A binder for this site on a Bacteroidota long-chain fatty acid–CoA ligase faces a mixed chemical surface. Helices and loops place nonpolar side chains beside acids, amides and lysines, and covering the former risks stripping water from the latter without offering them new partners.

Target sequence: MLLTASGQNVYPEEIEARLNNLPYVAESVVLLRDLRLVALVYPDMAAVNADQITPEKLDAIMHENRETLNKSVANYEKISAIELVDNEFEKTPKKSIKRFLYS

Starting nanobody sequence: QVQLVESGGGLVQAGGTLKLSCAASGSGLILFFQAWYRQAPGKQRELVASINSSGKTFYADSVKGRFTISKDNAENTLYLRMNSLKPEDTAVYYCKALVSIPGSFGFYWGQGTQVTVSS

Structure prediction before any mutation:
């Protein structure tokens, strides 16, 4: 659970589940940075490579993914940015993402 | 230029079936990711189903087992077969596609088609 500047509770797992169903997203972590929601995204590199998506096109796709997500969530759940990461997120033995490593 | 046109919406009784189509047109058009979204009155737009260029599909939990997404690459047409329709399926349904044409690459939306399920 994250607490926004407006005092709203955000459940990052719910937003991440929506992000993970958008094109070329494999994994995501939603977190607060400077009182704004930011999504870190590890891309679906198998799909990126199969479709020959260039880095510039991948960035454009992620900007559109942000817009699409933001139409599906409440105003206080809207994310301000998607940032691509190069590696899979580290996980606990129970396969939960170690969120504290990315804050 | 790219145009997506939905058809097949309408009024149907609960338990009924509809098949939506989304025809894509454009010179030299290549389709990648394709999806159906819906938006009910007063609700946020939601992903219903998607299919990627390799044929891998996704379905929202609310429609699994009832809806089937498919595509015809030769006709550049996306389909959504909706079985066992419920009043909560009432919404405007939109198709969305990632499209390449000469000189352009990006996402496009259709104008939407109304589906109304009466009890």
């Amino acid at each position: 659970m994250l607490l926004t500047a407006s005092g709203q509770n955000v459940y990052p797992e719910e937003i991440e589940a929506r992000l993970n169903n958008l094109p070329y997203v494999a994994e995501s972590v939603v977190l607060l940075r400077d009182l704004r929601l930011v999504a870190l995204v590890y891309p679906d590199m198998a799909a990126v490579n199969a479709d020959q998506i260039t880095p510039e096109k991948l960035d454009a796709i992620m900007h559109e993914n942000r817009e699409t997500l933001n139409k599906s969530v409440a105003n206080y759940e809207k994310i301000s940015a998607i940032e691509l990461v190069d590696n899979e997120f580290e996980k606990t033995p129970k396969k939960s993402i170690k969120r504290f490593l990315y804050s | 230029q790219v145009q997506l046109v939905e058809s097949g919406g309408g009024l149907v009784q609960a338990g009924g079936t509809l098949k939506l189509s989304c025809a894509a047109s454009g010179s030299g058009l290549i389709l990648f990711f394709q999806a159906w979204y819906r938006q009910a009155p007063g609700k946020q737009r939601e992903l219903v189903a998607s299919i990627n260029s390799s044929g891998k599909t996704f379905y929202a939990d609310s429609v699994k087992g009832r809806f089937t997404i498919s595509k015809d690459n030769a006709e550049n047409t996306l389909y959504l077969r909706m079985n066992s329709l419920k009043p909560e399926d009432t919404a405007v349904y939109y198709c969305k596609a990632l499209v390449s044409i000469p000189g352009s690459f990006g996402f496009y939306w259709g104008q939407g088609t109304q589906v109304t399920v009466s009890s």

The structures, and the effect of every swap on binding, are inferred by computation rather than measured. Numbering runs sequentially along each chain and follows no antibody scheme. Each design is made from the parent sequence, meaning the best one so far, and swaps always refer to the binder.

At the start, the binder's CDR3 loop sets L98, F105 and F107 around target I61, while its K96 pairs with target E64 and hydrogen bonds to target T68. In CDR1, F32 and F33 rest on target D51 and P23, respectively. In CDR2, S53 hydrogen bonds to target D51 and F58 lies against target N21.

## Design 1: F32R/F58L/L98T

With F32R/F58L/L98T, predicted binding deteriorates sharply against the parent sequence. Binder R32 turns a packing contact with target D51 into a salt bridge and reaches target Y24 and A47, while binder L58 keeps target N21 and adds R18. Binder T98, however, leaves target Y24 and I61 for P23. The pose shifts and binder S53 loses its hydrogen bond, so the new ion pair may not repay the disruption.

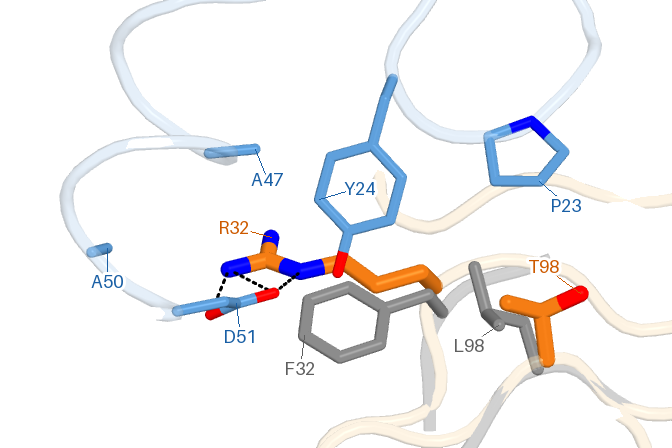
F32R and L98T near target P23, Y24, A47 and D51, with the old binder laid onto the new pose, old side chains gray, new ones orange and target residues blue. These views use one predicted model apiece and draw its polar contacts as dashes; some don't hold up in repeat predictions, and the text doesn't count them.

## Design 2: F32V/F58R/F105L

The F32V/F58R/F105L variant is predicted to be a far worse binder than the parent sequence. The three phenylalanines cover, respectively, target D51, target N21 and the target patch of I53, K57 and I61. Without them no reliable pose emerges. Lost aromatic surface is a plausible cause, but no single swap can be blamed.

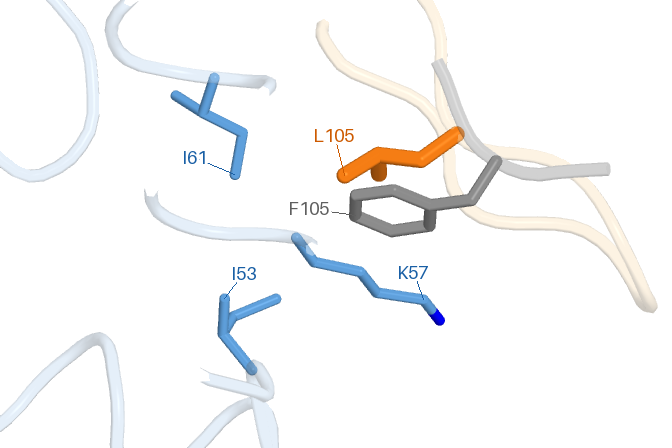
F105L beside target I53, K57 and I61.

## Design 3: S100D

Modelled binding after S100D is better than that of the parent sequence. The CDR3 serine has no lasting partner, whereas aspartate forms a salt bridge with target K57. Since the swap comes alone, the gain probably reflects this pairing, which meets the charge of a lysine that binder F105 already leans on. S100D is carried forward.

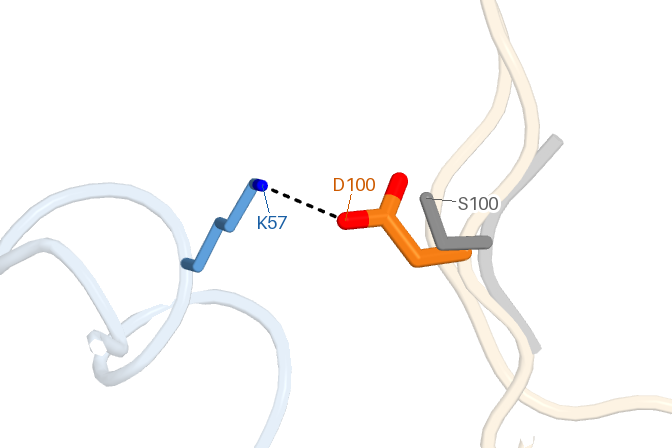
S100D beside target K57.

## Design 4: F33M/S53V/F58N/F105L

The F33M/S53V/F58N/F105L variant, modelled with the target, seems a much weaker binder. Valine lacks the hydroxyl that binder S53 offers target D51, and the other swaps take rings away from target P23, N21 and the patch around I61. The binder can no longer be placed with confidence, so its new contacts are unknown.

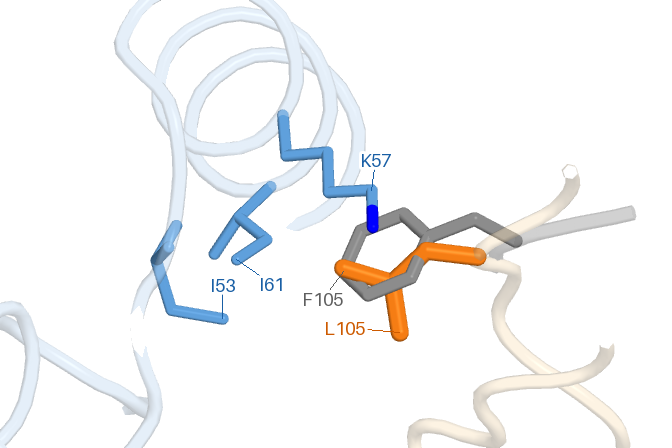
F105L near target I53, K57 and I61, with the variant laid onto the parent's pose.

## Design 5: F33D/S53H/K96M

Predicted affinity for F33D/S53H/K96M is severely compromised, and the pose is uncertain. An acid replaces the ring on target P23, histidine replaces the serine bonded to target D51, and methionine removes the amine bonded to target T68. Burying a charge against proline could be costly, as could disturbing either hydrogen bond.

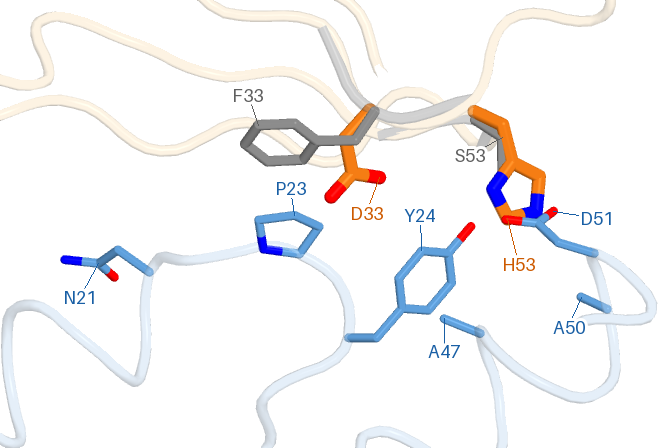
F33D and S53H near target P23, Y24 and D51, superposed on the parent's pose.

## Design 6: S53V/D100G/F105H/F107Y

The expected consequence of S53V/D100G/F105H/F107Y is greatly weakened binding. The binder gives up the groups that bond to target D51 and K57, and both phenylalanines on target I61 become more polar rings. No dependable arrangement results, perhaps because polar pairing and nonpolar packing suffer together.

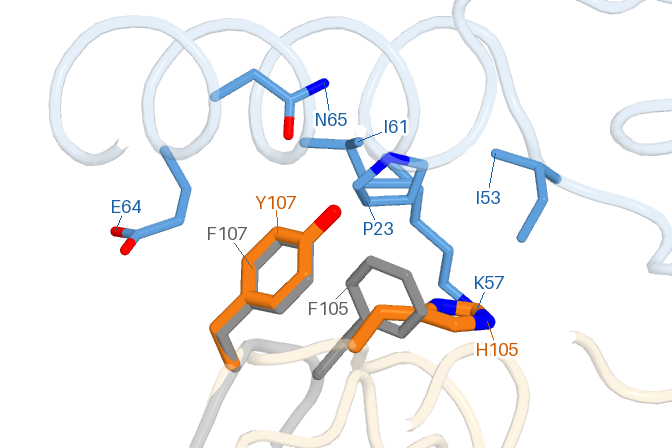
F107Y and F105H near target P23, K57, I61 and E64, superposed on the parent's pose.

## Design 7: L98V/F105W/F107Y

With L98V/F105W/F107Y, computed binding falls far below that of the parent sequence. All three original side chains meet target I61. The swaps shorten one, enlarge another and add a hydroxyl to the third, leaving the pose unresolved. Because the replacements remain largely hydrophobic, the result suggests that this cluster also depends on shape.

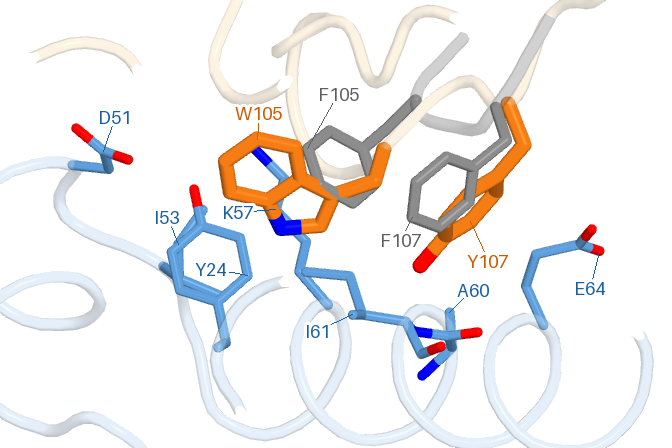
F107Y and F105W near target I53, K57, I61 and E64, superposed on the parent's pose.

## Design 8: L31P/F32L/F33W/F58N

The L31P/F32L/F33W/F58N variant is predicted to be a better binder than the parent sequence. Binder L32 and W33 keep their predecessors' contacts with target D51 and P23, and position 31 still has no steady partner. Binder N58 only grazes target N21, which framework residue L47 now covers, and binder F105 loses target I53. The broader indole may cover target P23 better, and proline may stiffen CDR1, but neither effect is isolated. All four swaps are carried forward.

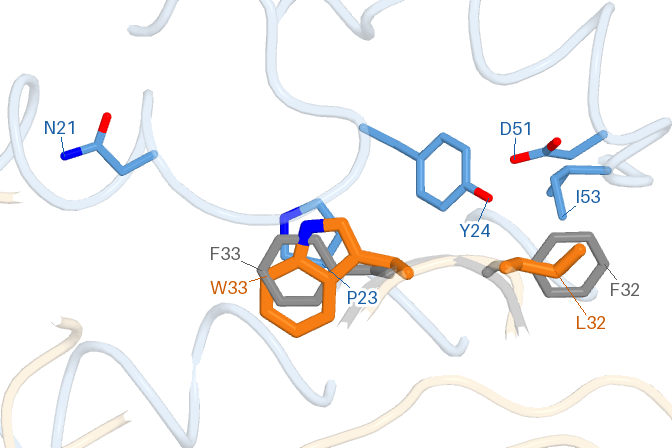
F32L and F33W near target N21, P23, Y24 and D51.

## Design 9: S53R

Predicted binding after S53R is on par with that of the parent sequence. The hydrogen bond to target D51 becomes a salt bridge, whose benefit may be cancelled by the cost of desolvating and ordering a long side chain. The parent keeps its serine.

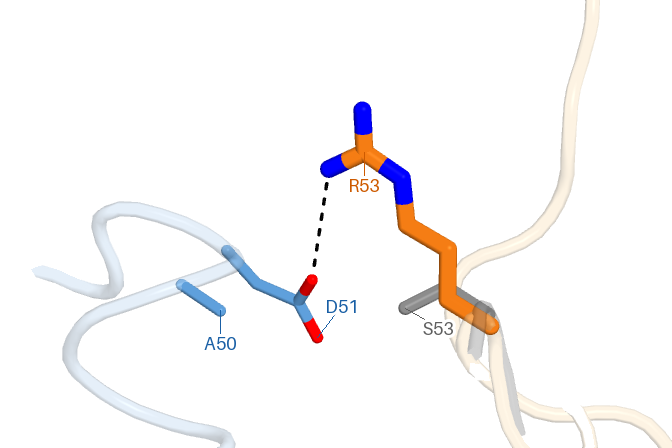
S53R beside target A50 and D51.

## Design 10: W33F/L98Y/D100S

Modelled in the complex, W33F/L98Y/D100S seems a weaker binder. Binder F33 still rests on target P23, but S100 forfeits the salt bridge to target K57. Binder Y98 keeps target I61, exchanges target Y24 for P23 and E64, and hydrogen bonds to target N65. Meanwhile, binder K96 loses its bond to target T68 and binder F107 leaves target P23. Tyrosine may crowd its neighbours, although the missing salt bridge could also explain the decline.

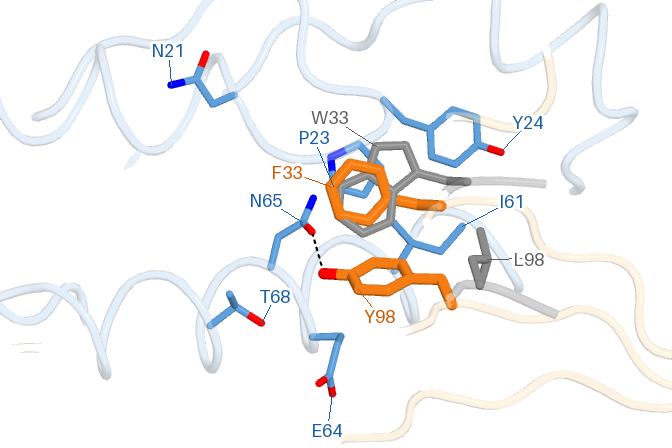
L98Y and W33F near target P23, I61, E64 and N65.

## Design 11: L29I

Computed affinity for L29I is essentially unaltered. Neither isomer makes a lasting target contact from this CDR1 position, so a neutral result is reasonable. The swap is not retained.

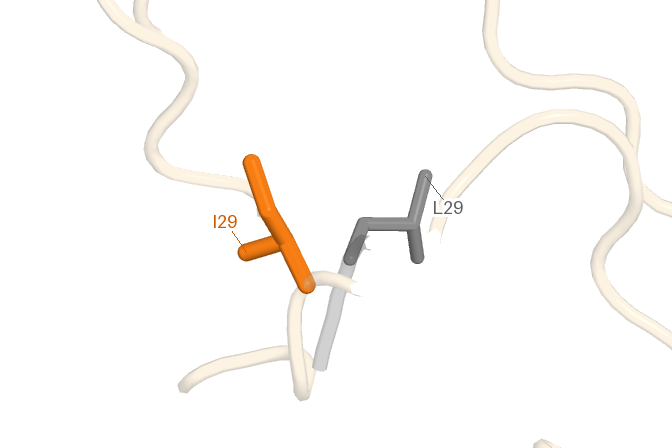
L29I, with no target residue close enough to draw.

## Design 12: S54M

The predicted consequence of S54M is preserved binding. Serine has no steady partner here, while methionine reaches target A46, A47 and A50. Shallow contact with these small side chains may only just repay immobilising a flexible one. The parent sequence stands.

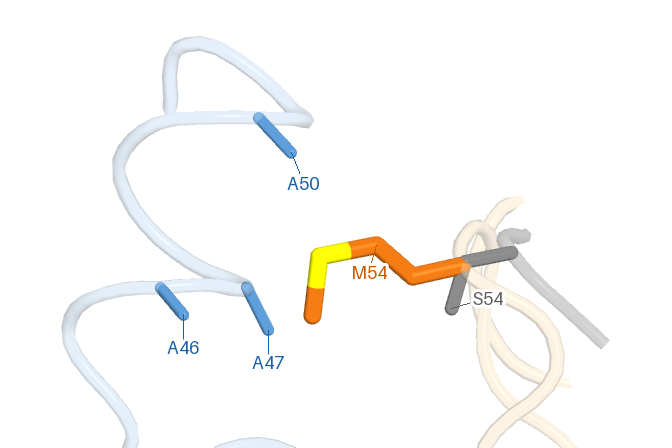
S54M beside target A46, A47 and A50.

## Design 13: F107M

With F107M, modelled binding deteriorates against the parent sequence. Phenylalanine spans target P23, I61 and E64, whereas methionine retains only the glutamate. This lone swap shows that position 107 matters to the prediction, probably because the flat ring bridges two nonpolar target residues that the flexible thioether misses.

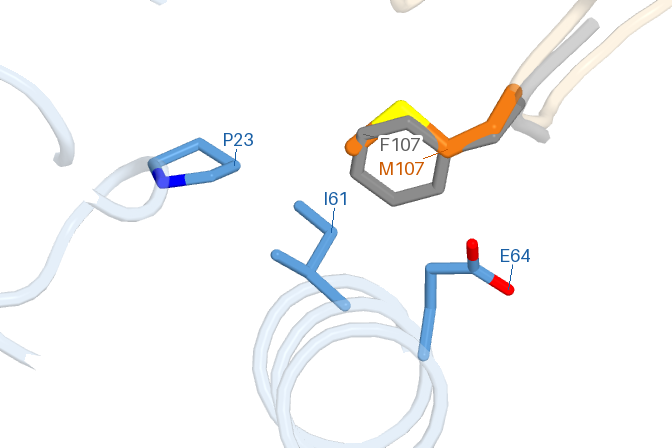
F107M beside target P23, I61 and E64.

## Design 14: L32K/K56G/F105G/F107L

The L32K/K56G/F105G/F107L variant is expected to bind far worse than the parent sequence, and its placement is unreliable. Lysine replaces the leucine on target D51, and binder K56, which only brushes target D44, loses its side chain. The likelier damage is in CDR3, where both rings on target I61 disappear, though the effects cannot be separated.

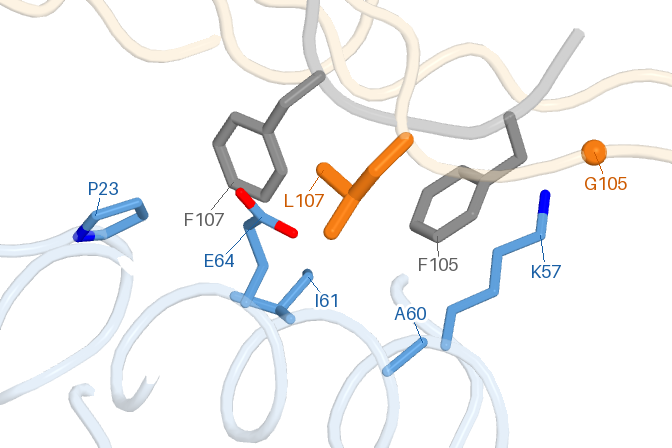
F107L and F105G near target P23, K57, I61 and E64.

## Design 15: S50G/S53R/N58R

Computed binding after S50G/S53R/N58R is better than that of the parent sequence. Binder R58 lies against target N21, which asparagine only skims, while G50 gives up a marginal contact there. Binder R53 hardly reaches target D51, the serine's hydrogen bond partner. Nearby, binder K56 gains a salt bridge to target D44, and binder Y59 a backbone hydrogen bond to target N21. The benefit may therefore come from CDR2 settling differently as a whole. All three swaps are carried forward.

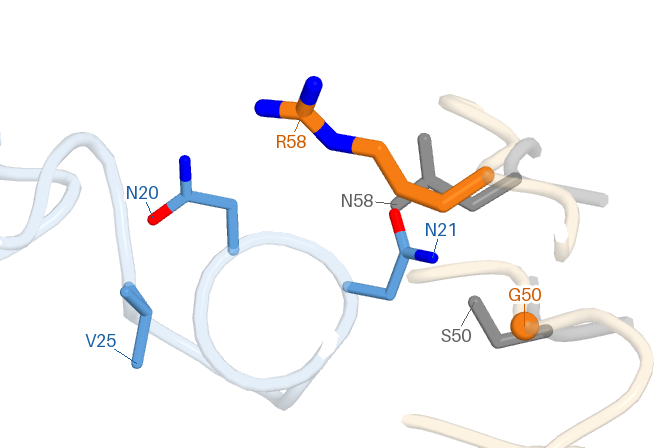
N58R and S50G near target N20, N21 and V25.

## Design 16: N52I/Y59F/L98R

The modelled N52I/Y59F/L98R variant seems a much weaker binder. Binder I52 trades a faint contact with target A47 for packing on target P23 and Y24, but F59 loses the backbone bond to target N21. Binder R98 abandons target I61 for a salt bridge with E64, and binder F107 slips off target P23. The added charge pair apparently cannot offset these losses.

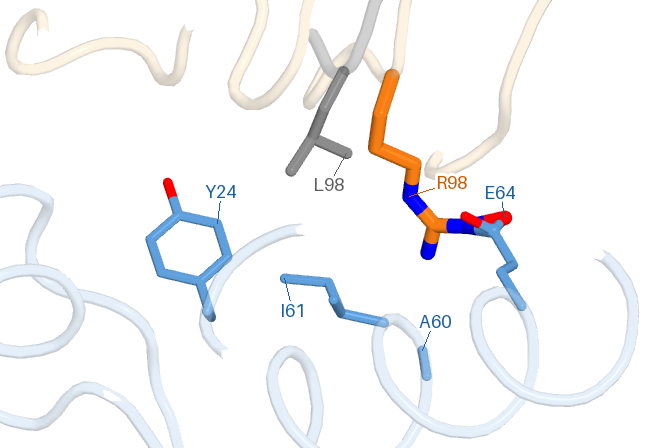
L98R near target Y24, A60, I61 and E64.

## Design 17: L32M/N52D/R53K/F107I

Predicted affinity for L32M/N52D/R53K/F107I is about unchanged. Binder M32 moves from target D51 to Y24, and binder K53 settles against that aspartate. Binder D52 sits near the like charge of target D44, and I107 loses target P23 and I61. New backbone hydrogen bonds from binder I101 and S104 to target K57 may compensate, even as binder F105 leaves that lysine. None of these swaps is kept.

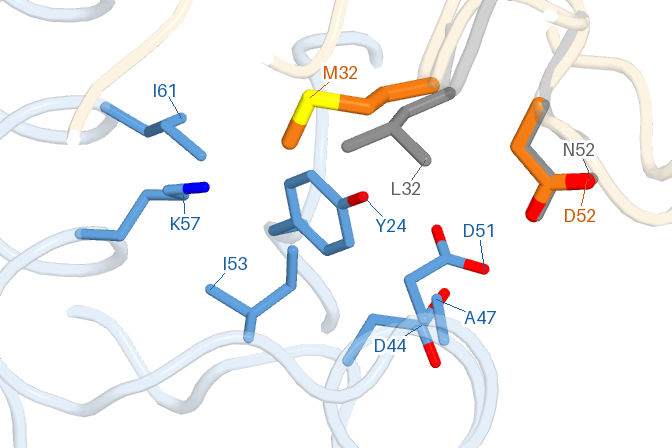
L32M and N52D near target Y24, D44, A47 and D51.

## Design 18: L32I/W33Y/D100L/F105L

The computed consequence of L32I/W33Y/D100L/F105L is greatly weakened binding, with no trustworthy pose. The CDR1 swaps reshape the side chains on target D51 and P23. In CDR3, target K57 loses both its acidic partner and the ring it shares with target I61, a plausible but unproven source of the drop.

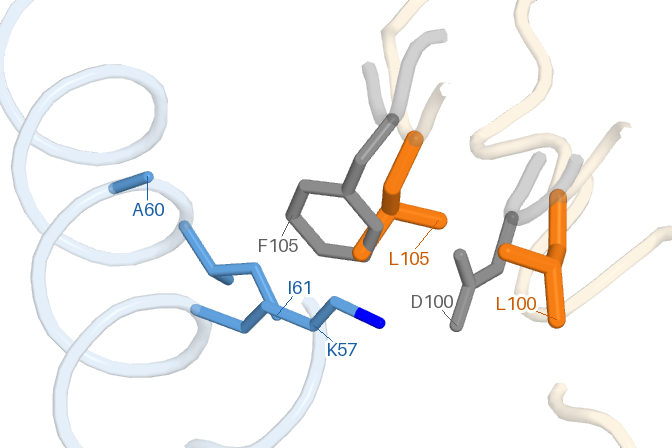
F105L and D100L near target K57, A60 and I61, superposed on the parent's pose.

## What the predictions favour

Design 15 is the best overall and is predicted to bind far better than the starting nanobody, with a confidently modelled interface. Relative to the start, it carries L31P/F32L/F33W/S50G/S53R/F58R/S100D.

Final sequence: QVQLVESGGGLVQAGGTLKLSCAASGSGLIPLWQAWYRQAPGKQRELVAGINRSGKTRYADSVKGRFTISKDNAENTLYLRMNSLKPEDTAVYYCKALVDIPGSFGFYWGQGTQVTVSS

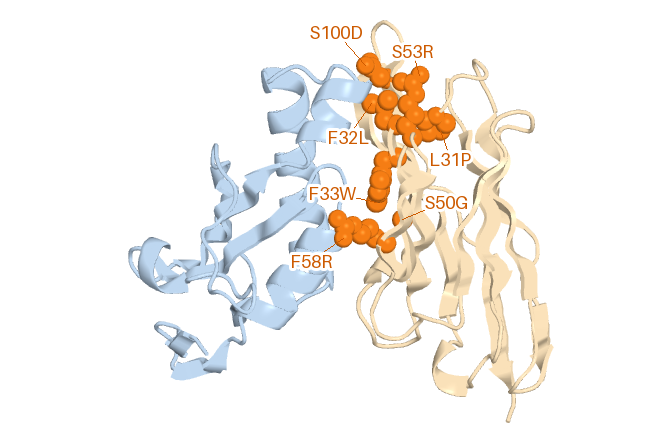
The final complex, with the target pale blue, the binder pale orange and side chains that differ from the start as orange spheres.

The predictions favour a closely fitted nonpolar cluster around target I61, with leucine at binder position 98 and phenylalanines at 105 and 107. Every design that alters 98 or 105 fares worse, although neither is changed alone. At 107, methionine by itself is unfavourable, while isoleucine is tolerated alongside other swaps.

Around this cluster, the favoured binder matches the target's charges. Aspartate at 100, facing target K57, is the only improvement traced to a single swap. Binder K96 engages target E64 and T68, and binder K56 pairs with target D44. The best design also sets L32 on target D51, an aromatic W33 on target P23, and L47, R58 and the Y59 backbone around target N21. Its framework adds Y37 on target T68 and Q44 along target K71 to V73.

The predictions argue against stripping rings from CDR3, removing the acid at 100, or trading packing on target I61 for polar contacts. They also give little reward for extra contacts as such, since neither a salt bridge from binder position 53 nor added packing from 54 helps on its own.